Shaping an antibody against an NAD(P)-binding domain-containing protein

The target, a protein from leotiomyceta fungi: MLVLVTGVTGNLGLHLIESLSSRGHKVRGLGRSPDKLTEEQRSKLESFVEIQNYWDVDALDRACNGVDAVICAYAGTPVMHLDAQLLLLRTAERAGISRFLAASWNCDWRQL

The starting antibody Fv: VH: QVQLQQSGAELVKPGASVKLSCKASGYISTNNVANWVRQRPEQGLEWIGWIIPSRDFTQYNEKFKGKATLTTDTSSSTAYMQLSRLTSEDSAVYFCARVTPSRYEYYWGQGTLVTVSA VL: DIVMTQSPATLSVTPGDRVSLSCRASQSIDNDLHWYQQKSHESPRLLIKYANQRLSGIPSRFSGSGSGSDFTLSINSVEPEDVGVYYCQNTYSIPFTFGAGTKLELK

In silico complex, binder last:
């Protein structure tokens, strides 16, 4: 599968690159700081989509293009990330992606 | 070159509603974002909310929930804001600002003066 | 809500002065801070995006610095046309709050 990992330069995102790649998945990364990745980490990505902010729907569309699953691994406060997660979820729905996972497994944004 | 034309000044009585418009001329992305900002005299700028029509995504500043309602008509490239149950505290200039997300370039309308007076 | 605190409230200057306008966020907002200029009876104009990225057409005398919670807009040689109110805005999280503004005026 081609898996989009948002927040890919964060601590959890870096672990997801390794875990998904070792299982034979292709990984597309989305993040604000591509220079936080080592060349080895970048070589494990199918591509990297740079985003200026969490609200950049053009970048989100490019990131979701041709993707089988989305893992949302944004870092930061839960309140800020729930709004950003919802926008990402709406973008994934528009792209026809049915597999969406929020990295905060104990956070349910639909109960806001 | 995108230009935003906002609807004309409004003079209304307390309790009324008004619907403000913000029409874009020229090309704007289908992923455009419409922001609305209030400026009361001597109180600076207040973000009211935004609408991203391509995502069915509308978010409000909690302060304006129940006061402002944002909609769009994509066929005419027009964003709307309805203000309900107006009081004198709602007297202000209301700006629309549209942004191209990937370039983060803002296009601002000229503002609409709303005056609420008995 | 993220509170944006601007100081000073008013800054009286002579053309040619080097000035700095402060904006402080109530929490870290990374570099999701933008600076606007508003001249009398005009719409706001975006000067600086993402703390330090000057927009096309903005004079090079304007620069932005800072990250996290502490930000500065600098004008290295004020010109008479720079009179107006300067606002900072967070776009880290909703609501996208503005500071109260710094009024720049001539002595």
């Amino acid at each position: 599968m081609l898996v989009l990992v948002t927040g890919v330069t964060g601590n959890l995102g870096l672990h997801l690159i390794e875990s998904l790649s070792s299982r034979g998945h292709k990984v597309r990364g989305l993040g604000r700081s591509p220079d936080k990745l080592t060349e080895e980490q970048r070589s494990k990505l199918e591509s990297f989509v740079e985003i200026q902010n969490y609200w950049d729907v053009d970048a989100l569309d490019r990131a979701c293009n041709g993707v089988d699953a989305v893992i949302c691994a944004y870092a930061g406060t839960p309140v800020m990330h729930l709004d950003a997660q919802l926008l990402l979820l709406r973008t994934a729905e528009r792209a026809g992606i049915s597999r969406f996972l929020a990295a905060s497994w104990n956070c349910d944004w639909r109960q806001l | 070159q995108v230009q935003l034309q906002q609807s004309g000044a409004e003079l209304v009585k307390p309790g009324a509603s008004v619907k403000l418009s913000c029409k874009a001329s020229g090309y704007i992305s289908t992923n455009n974002v419409a922001n609305w900002v209030r400026q009361r005299p001597e109180q600076g700028l207040e973000w009211i909310g935004w609408i991203i029509p391509s995502r069915d995504f509308t978010q409000y500043n909690e302060k304006f929930k129940g006061k402002a309602t944002l909609t769009t008509d994509t066929s005419s490239s027009t964003a709307y804001m309805q203000l309900s149950r107006l009081t004198s505290e709602d007297s202000a200039v209301y700006f629309c600002a549209r942004v191209t997300p990937s370039r983060y370039e803002y296009y601002w309308g000229q503002g609409t003066l709303v005056t609420v007076s008995a | 809500d993220i509170v944006m605190t601007q100081s000073p409230a008013t800054l009286s200057v002579t053309p040619g002065d080097r000035v700095s306008l402060s904006c402080r966020a109530s929490q870290s907002i990374d570099n999701d801070l933008h600076w606007y200029q508003q001249k009398s009876h005009e719409s706001p104009r975006l000067l600086i995006k993402y703390a330090n990225q000057r927009l096309s057409g903005i004079p090079s005398r304007f620069s932005g610095s800072g990250s996290g919670s502490d930000f500065t807009l600098s004008i290295n040689s004020v010109e008479p046309e720079d009179v107006g109110v300067y606002y900072c805005q967070n776009t880290y999280s909703i609501p996208f709050t503005f500071g109260a503004g710094t009024k720049l005026e001539l002595k």

The site combines target loop residues R32, S33 and Q52 to D56 with helical residues around V57 to R62 and M80 to R94. Antibody residues are marked heavy or light and numbered sequentially along each chain. All structures and outcomes here come from computer prediction, not measurement.

Round 1. Is heavy R55→P + heavy S102→I + light Y50→K + light F96→L predicted to bind more tightly or more loosely than the starting design?

Result: Far more loosely, with no reliable placement on the target. In the starting design, heavy R55 in CDR-H2 lies against target V57, L87, R90, T91 and R94 and forms a salt bridge with D61. Proline has neither that reach nor that charge. Heavy S102 hydrogen-bonds to target D58, light Y50 to N53, and light F96 touches W55, so the blame may be shared.

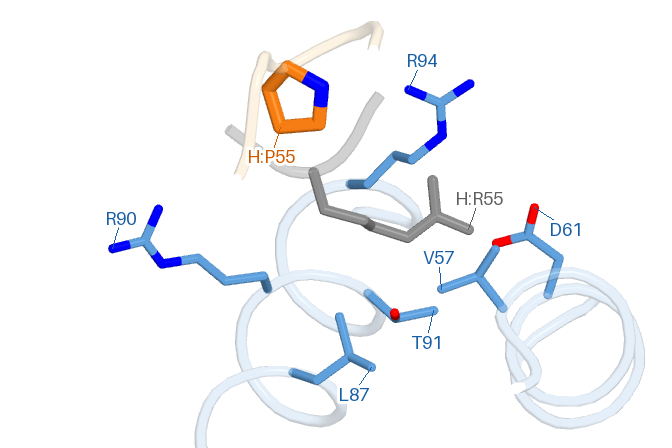
Heavy R55→P near target V57, D61 and R90, with the old side chain gray, the new one orange and target residues blue. These views use one predicted model apiece and draw its polar contacts as dashes; a bond that most other predictions lack is treated as absent in the text.

Round 2. Is heavy P101→R + light N31→D a predicted gain or loss?

Result: Seemingly a loss. Heavy P101 in CDR-H3 rests on target D56 and V57, whereas arginine only grazes D58, and heavy R55 slips off V57. Light D31 turns a hydrogen bond with target R32 into a salt bridge, apparently too little compensation.

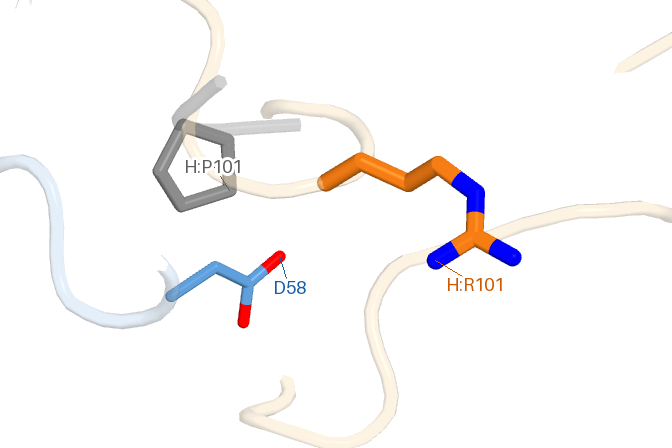
Heavy P101→R beside target D58.

Round 3. What is the expected outcome of heavy S54→I + heavy S102→A + light N31→T + light D32→F?

Result: Probably much weaker binding, with no dependable pose. Alanine lacks the hydroxyl that heavy S102 offers target D58, and phenylalanine cannot keep light D32's salt bridge to R32. Heavy S54's backbone bond to target R94 and light N31's bond to R32 may also suffer.

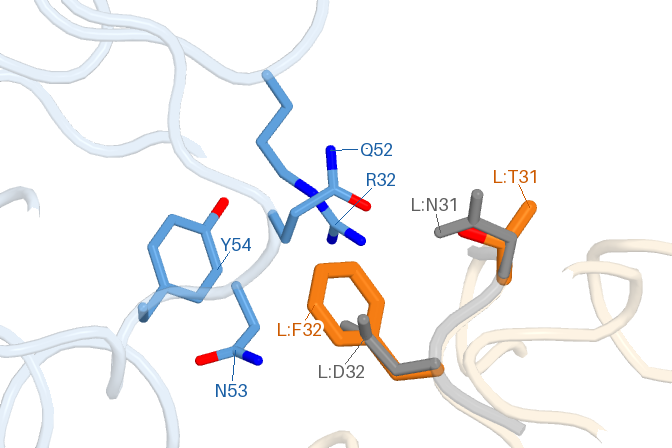
Light D32→F + light N31→T near target R32, Q52 and N53.

Round 4. Does heavy D56→S + light Y50→N improve predicted recognition?

Result: No, it stays about the same, and the changes are not kept. Heavy S56 gives up a salt bridge to target R90 but retains the backbone hydrogen bond, suggesting the charge is dispensable. Light N50 hydrogen-bonds to target Q52 instead of N53.

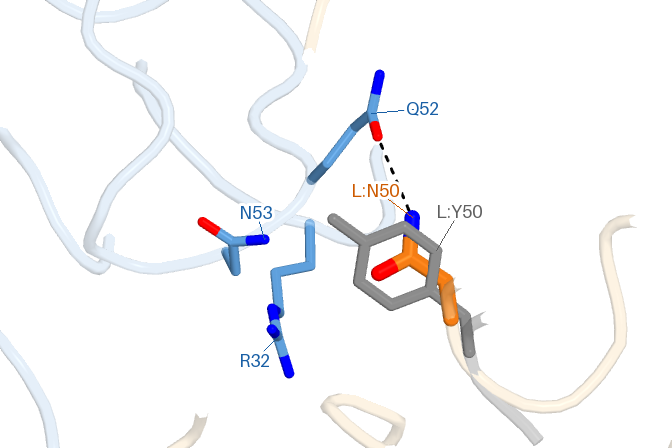
Light Y50→N near target R32, Q52 and N53.

Round 5. Would heavy S29→W + heavy R55→K + light D32→E + light I94→L tighten or loosen the modelled grip?

Result: Loosen it greatly, leaving the pose uncertain. Heavy W29 adds bulk near target D58. The other changes look mild, but lysine lacks arginine's broad hydrogen-bonding head, glutamate lengthens the reach toward target R32, and leucine reshapes a contact with W55 and D83. Any could be responsible.

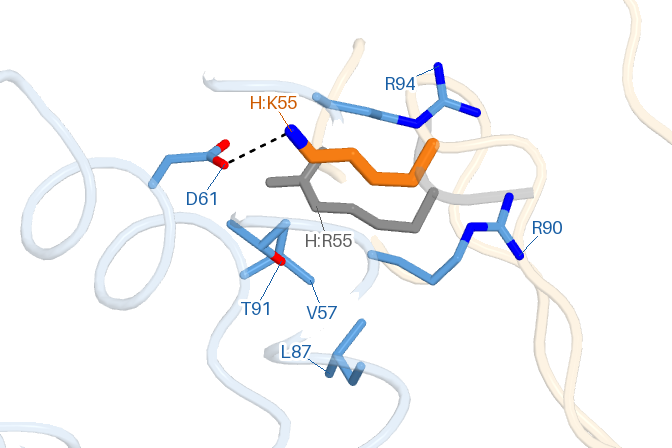
Heavy R55→K near target D61, R90 and T91.

Round 6. Is heavy R55→L + light Y50→G predicted to bind more tightly or more loosely?

Result: Much more loosely, without a credible pose. Leucine might suit target V57 and L87, but it cannot bond to D61 or T91. Glycine removes the light-chain ring lying against target Q52.

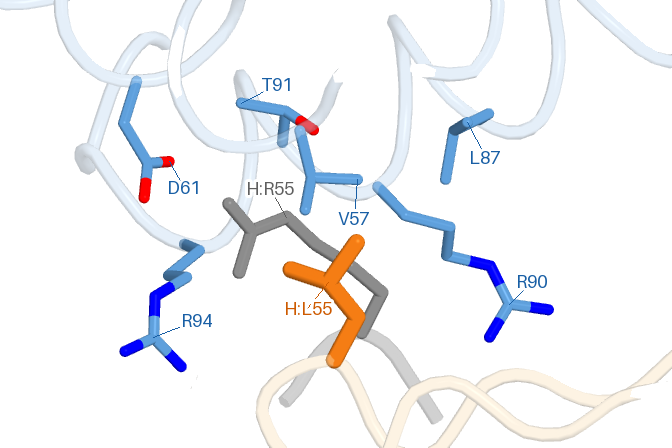
Heavy R55→L near target V57, D61 and L87.

Round 7. Is heavy R55→S + heavy S102→G a predicted gain or loss?

Result: Seemingly a large loss, and no pose can be trusted. Serine is too short to span the target's helices as arginine does, and glycine has no hydroxyl for target D58. Both changes probably weaken the hold on this acidic stretch.

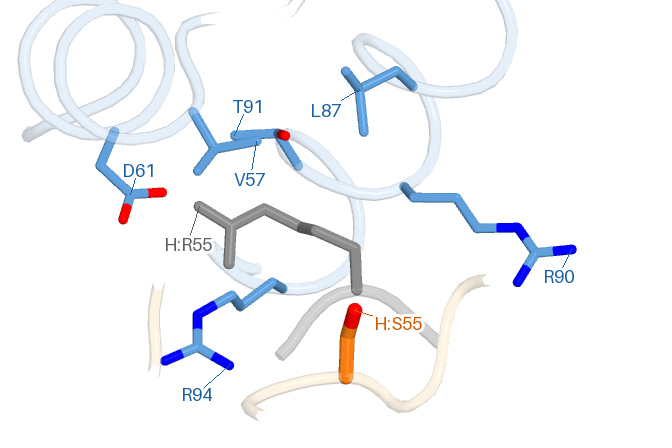
Heavy R55→S near target V57, D61 and T91.

Round 8. What is the expected outcome of light D32→N + light S93→Y?

Result: Probably improved binding, and this becomes the best design so far. Light Y93 in CDR-L3 meets target M80 as serine did, but an aromatic ring plausibly suits methionine better. Light Y92 gains a backbone hydrogen bond to target W55. Light N32 drops the salt bridge to target R32 and merely brushes Q52 and N53, so that bridge appears unnecessary.

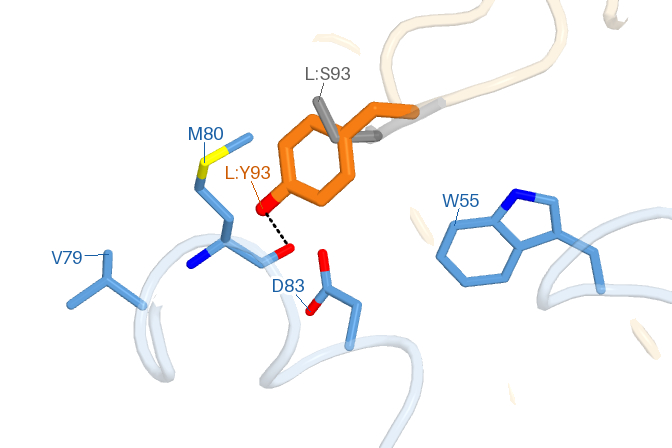
Light S93→Y near target W55, M80 and D83.

Round 9. Does heavy R55→L + heavy P101→H + light N32→K + light Y93→V improve predicted recognition?

Result: No, it worsens sharply, with no reliable placement. Leucine again forfeits the salt bridge to target D61. Histidine replaces the compact proline on V57, valine offers M80 less surface, and lysine brings positive charge toward R32.

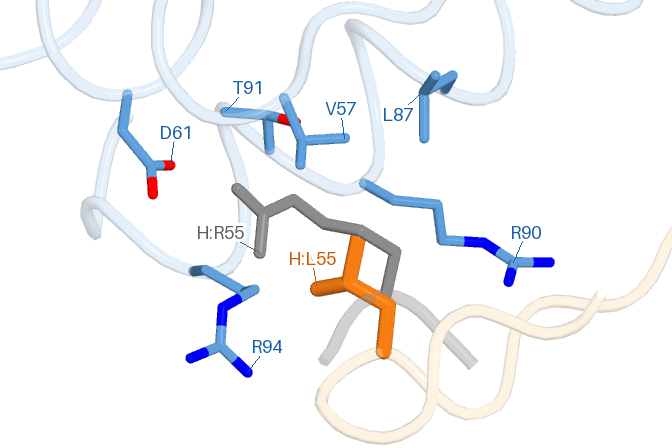
Heavy R55→L near target D61, R90 and R94.

Round 10. Would heavy S54→G + heavy D56→E tighten or loosen the modelled grip?

Result: Loosen it greatly. The backbone hydrogen bonds from these positions to target R94 and R90 both vanish, and heavy R55 between them pulls away from L87 and R90. Backbone bonds depend on loop shape, which flexible glycine or longer glutamate may disturb.

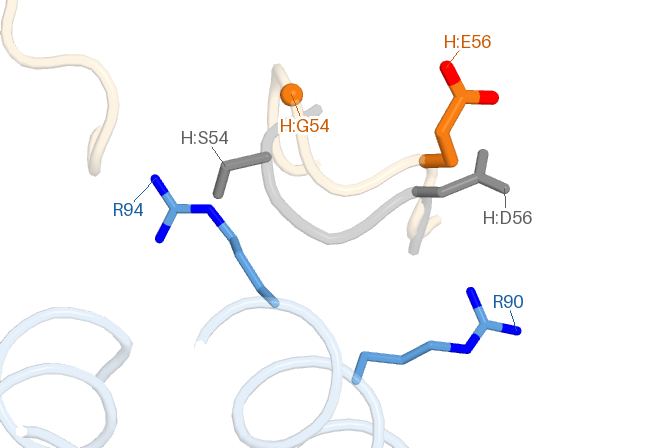
Heavy D56→E + heavy S54→G near target R90 and R94.

Round 11. Is heavy P101→R + light Q27→F predicted to bind more tightly or more loosely?

Result: Far more loosely, and the pose is uncertain. Light Q27 only skims target M80. Arginine at heavy 101 also features in the round 2 loss, hinting that proline's compact fit matters more than a positive charge beside the target's aspartates.

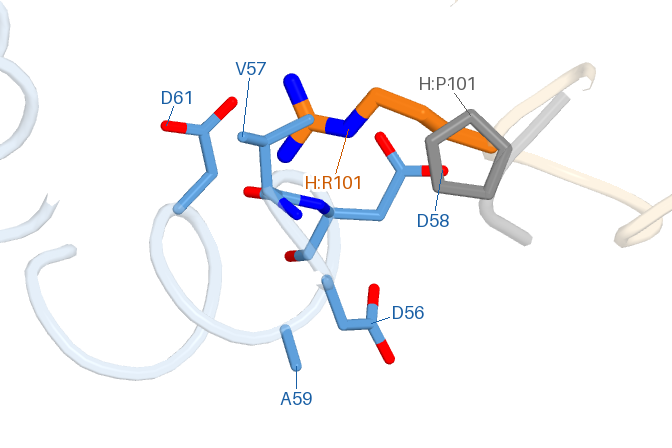
Heavy P101→R near target D56, V57 and D58.

Round 12. Is heavy S54→W + heavy S102→N a predicted gain or loss?

Result: Seemingly a large loss. Heavy W54 keeps the backbone bond to target R94 and reaches V57, but heavy N31 in CDR-H1 loses its hold on V57, D58 and D61, perhaps crowded out. Heavy N102 also fails to keep serine's hydrogen bond to target D58.

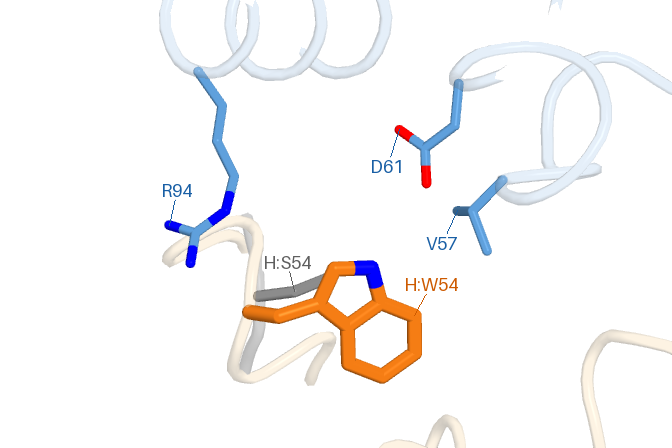
Heavy S54→W near target V57, D61 and R94.

Round 13. What is the expected outcome of heavy R55→Y + heavy F57→V?

Result: Probably greatly diminished binding. Tyrosine preserves much of arginine's packing and hydrogen-bonds to target D61 and T91, but cannot form the salt bridge. The smaller heavy V57 keeps target L87 and reaches R90 but leaves L86. Light Y92 and I94 also lose contacts with target W55.

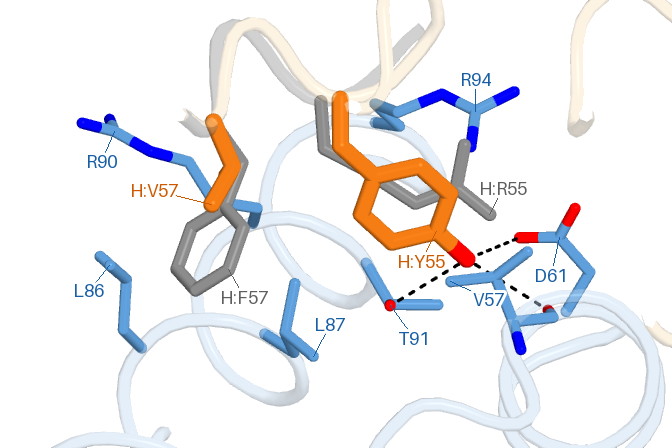
Heavy R55→Y + heavy F57→V near target D61, L86 and L87.

Round 14. Does heavy Y106→I + light D30→R improve predicted recognition?

Result: Yes, it improves, and both changes carry forward. Light R30 in CDR-L1 trades a salt bridge with target R32 for packing against it and a hydrogen bond to S33, despite like charges nearby at R32 and K36. New hydrogen bonds join heavy S102 to target D56, and light N31 and N32 to Q52, suggesting a small resettling. Heavy 106 has no consistent target contact before or after, so its role is unexplained.

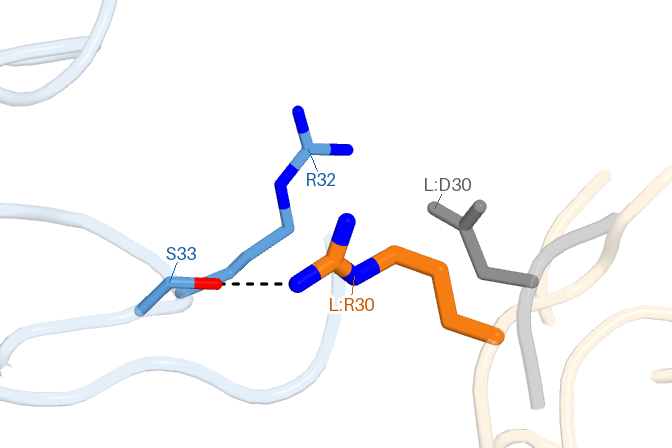
Light D30→R near target R32 and S33.

Round 15. Would heavy W50→F + heavy Q59→K + light Y92→V + light F96→I tighten or loosen the modelled grip?

Result: Tighten it, and all these changes join the best design so far. Heavy K59 forms a salt bridge with target D83, which glutamine hardly reached. The smaller heavy F50 and light I96 still touch target W55, while light V92 gives up tyrosine's contacts with R32 and M80 and its backbone bond to W55. Heavy F57 and light I94 now reach target Y54. The trimming may allow a closer fit, though no single change can be credited.

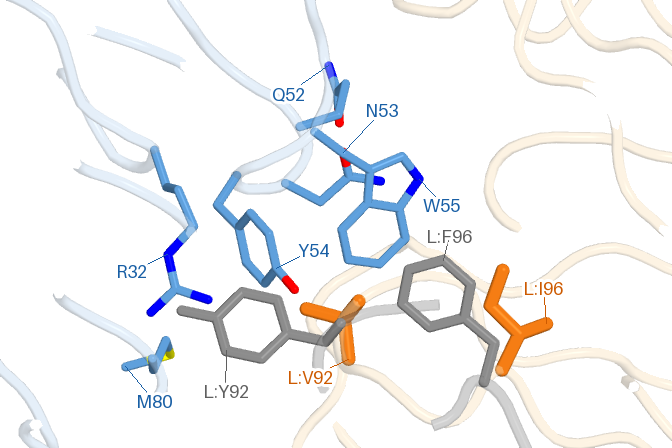
Light Y92→V + light F96→I near target N53, Y54 and W55.

Round 16. Is heavy I52→F + light Y93→F predicted to bind more tightly or more loosely?

Result: More loosely. Heavy F52 extends isoleucine's contact with target V57 to W55 and L87, but heavy F57 leaves Y54 and heavy S102 loses a hydrogen bond to R62. Light F93 stays on target M80 yet lacks the hydroxyl that by now bonds to R32. The extra packing apparently does not repay these losses.

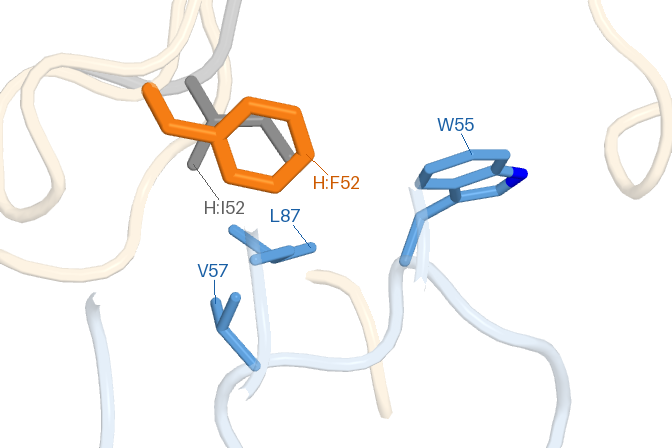
Heavy I52→F near target W55, V57 and L87.

Round 17. Is heavy N31→D + heavy I52→T + heavy P101→M + light Y50→G a predicted gain or loss?

Result: Seemingly a large loss, with no dependable pose. Heavy N31 hydrogen-bonds to target D58 and D61, which would likely repel an aspartate. The other changes alter packing on target V57, D56, D58 and Q52, and may contribute.

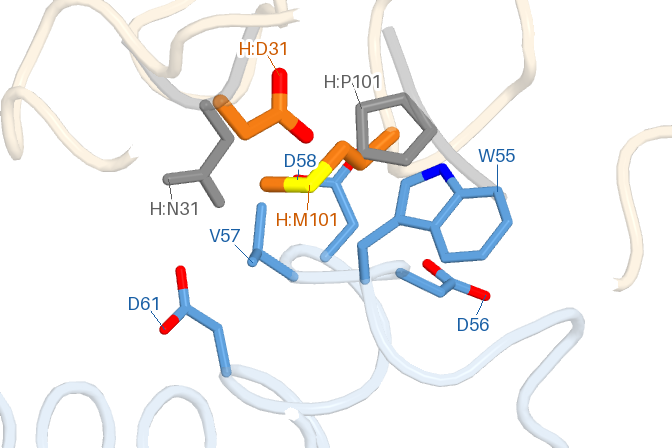
Heavy P101→M + heavy N31→D near target D56, D58 and D61.

The best design overall comes from round 15, with a confidently modelled interface and far better predicted binding than the start. It carries heavy W50→F + Q59→K + Y106→I and light D30→R + D32→N + Y92→V + S93→Y + F96→I.

Its sequence: VH: QVQLQQSGAELVKPGASVKLSCKASGYISTNNVANWVRQRPEQGLEWIGFIIPSRDFTKYNEKFKGKATLTTDTSSSTAYMQLSRLTSEDSAVYFCARVTPSRYEIYWGQGTLVTVSA VL: DIVMTQSPATLSVTPGDRVSLSCRASQSIRNNLHWYQQKSHESPRLLIKYANQRLSGIPSRFSGSGSGSDFTLSINSVEPEDVGVYYCQNTVYIPITFGAGTKLELK

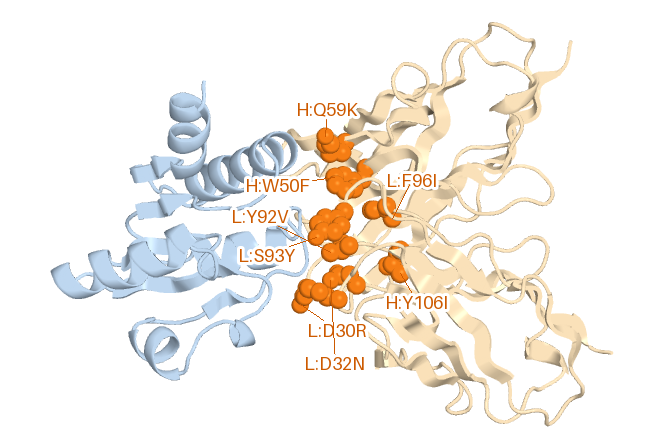
The final complex, with the target pale blue, the binder pale orange and the changed side chains as orange spheres.

The predictions favor a CDR-H2 that grips the target's helices: arginine at heavy 55 for target D61, backbone hydrogen bonds from heavy S54 and D56 to R94 and R90, phenylalanine at heavy 57 for Y54, L86 and L87, and lysine at heavy 59 for D83. The target's D56 to R62 stretch suits small, uncharged partners such as heavy N31, P101 and S102. Target W55 accepts moderate hydrophobic side chains at heavy 50 and light 94 and 96, while tyrosine at light 93 serves both M80 and R32. Acidic partners for R32 appear unnecessary.

The predictions argue against replacing heavy R55, enlarging heavy 52, 54 or 101, losing serine at heavy 102, or placing negative charge near target D58 and D61. Because changes always come in groups, these preferences for single positions remain inferences.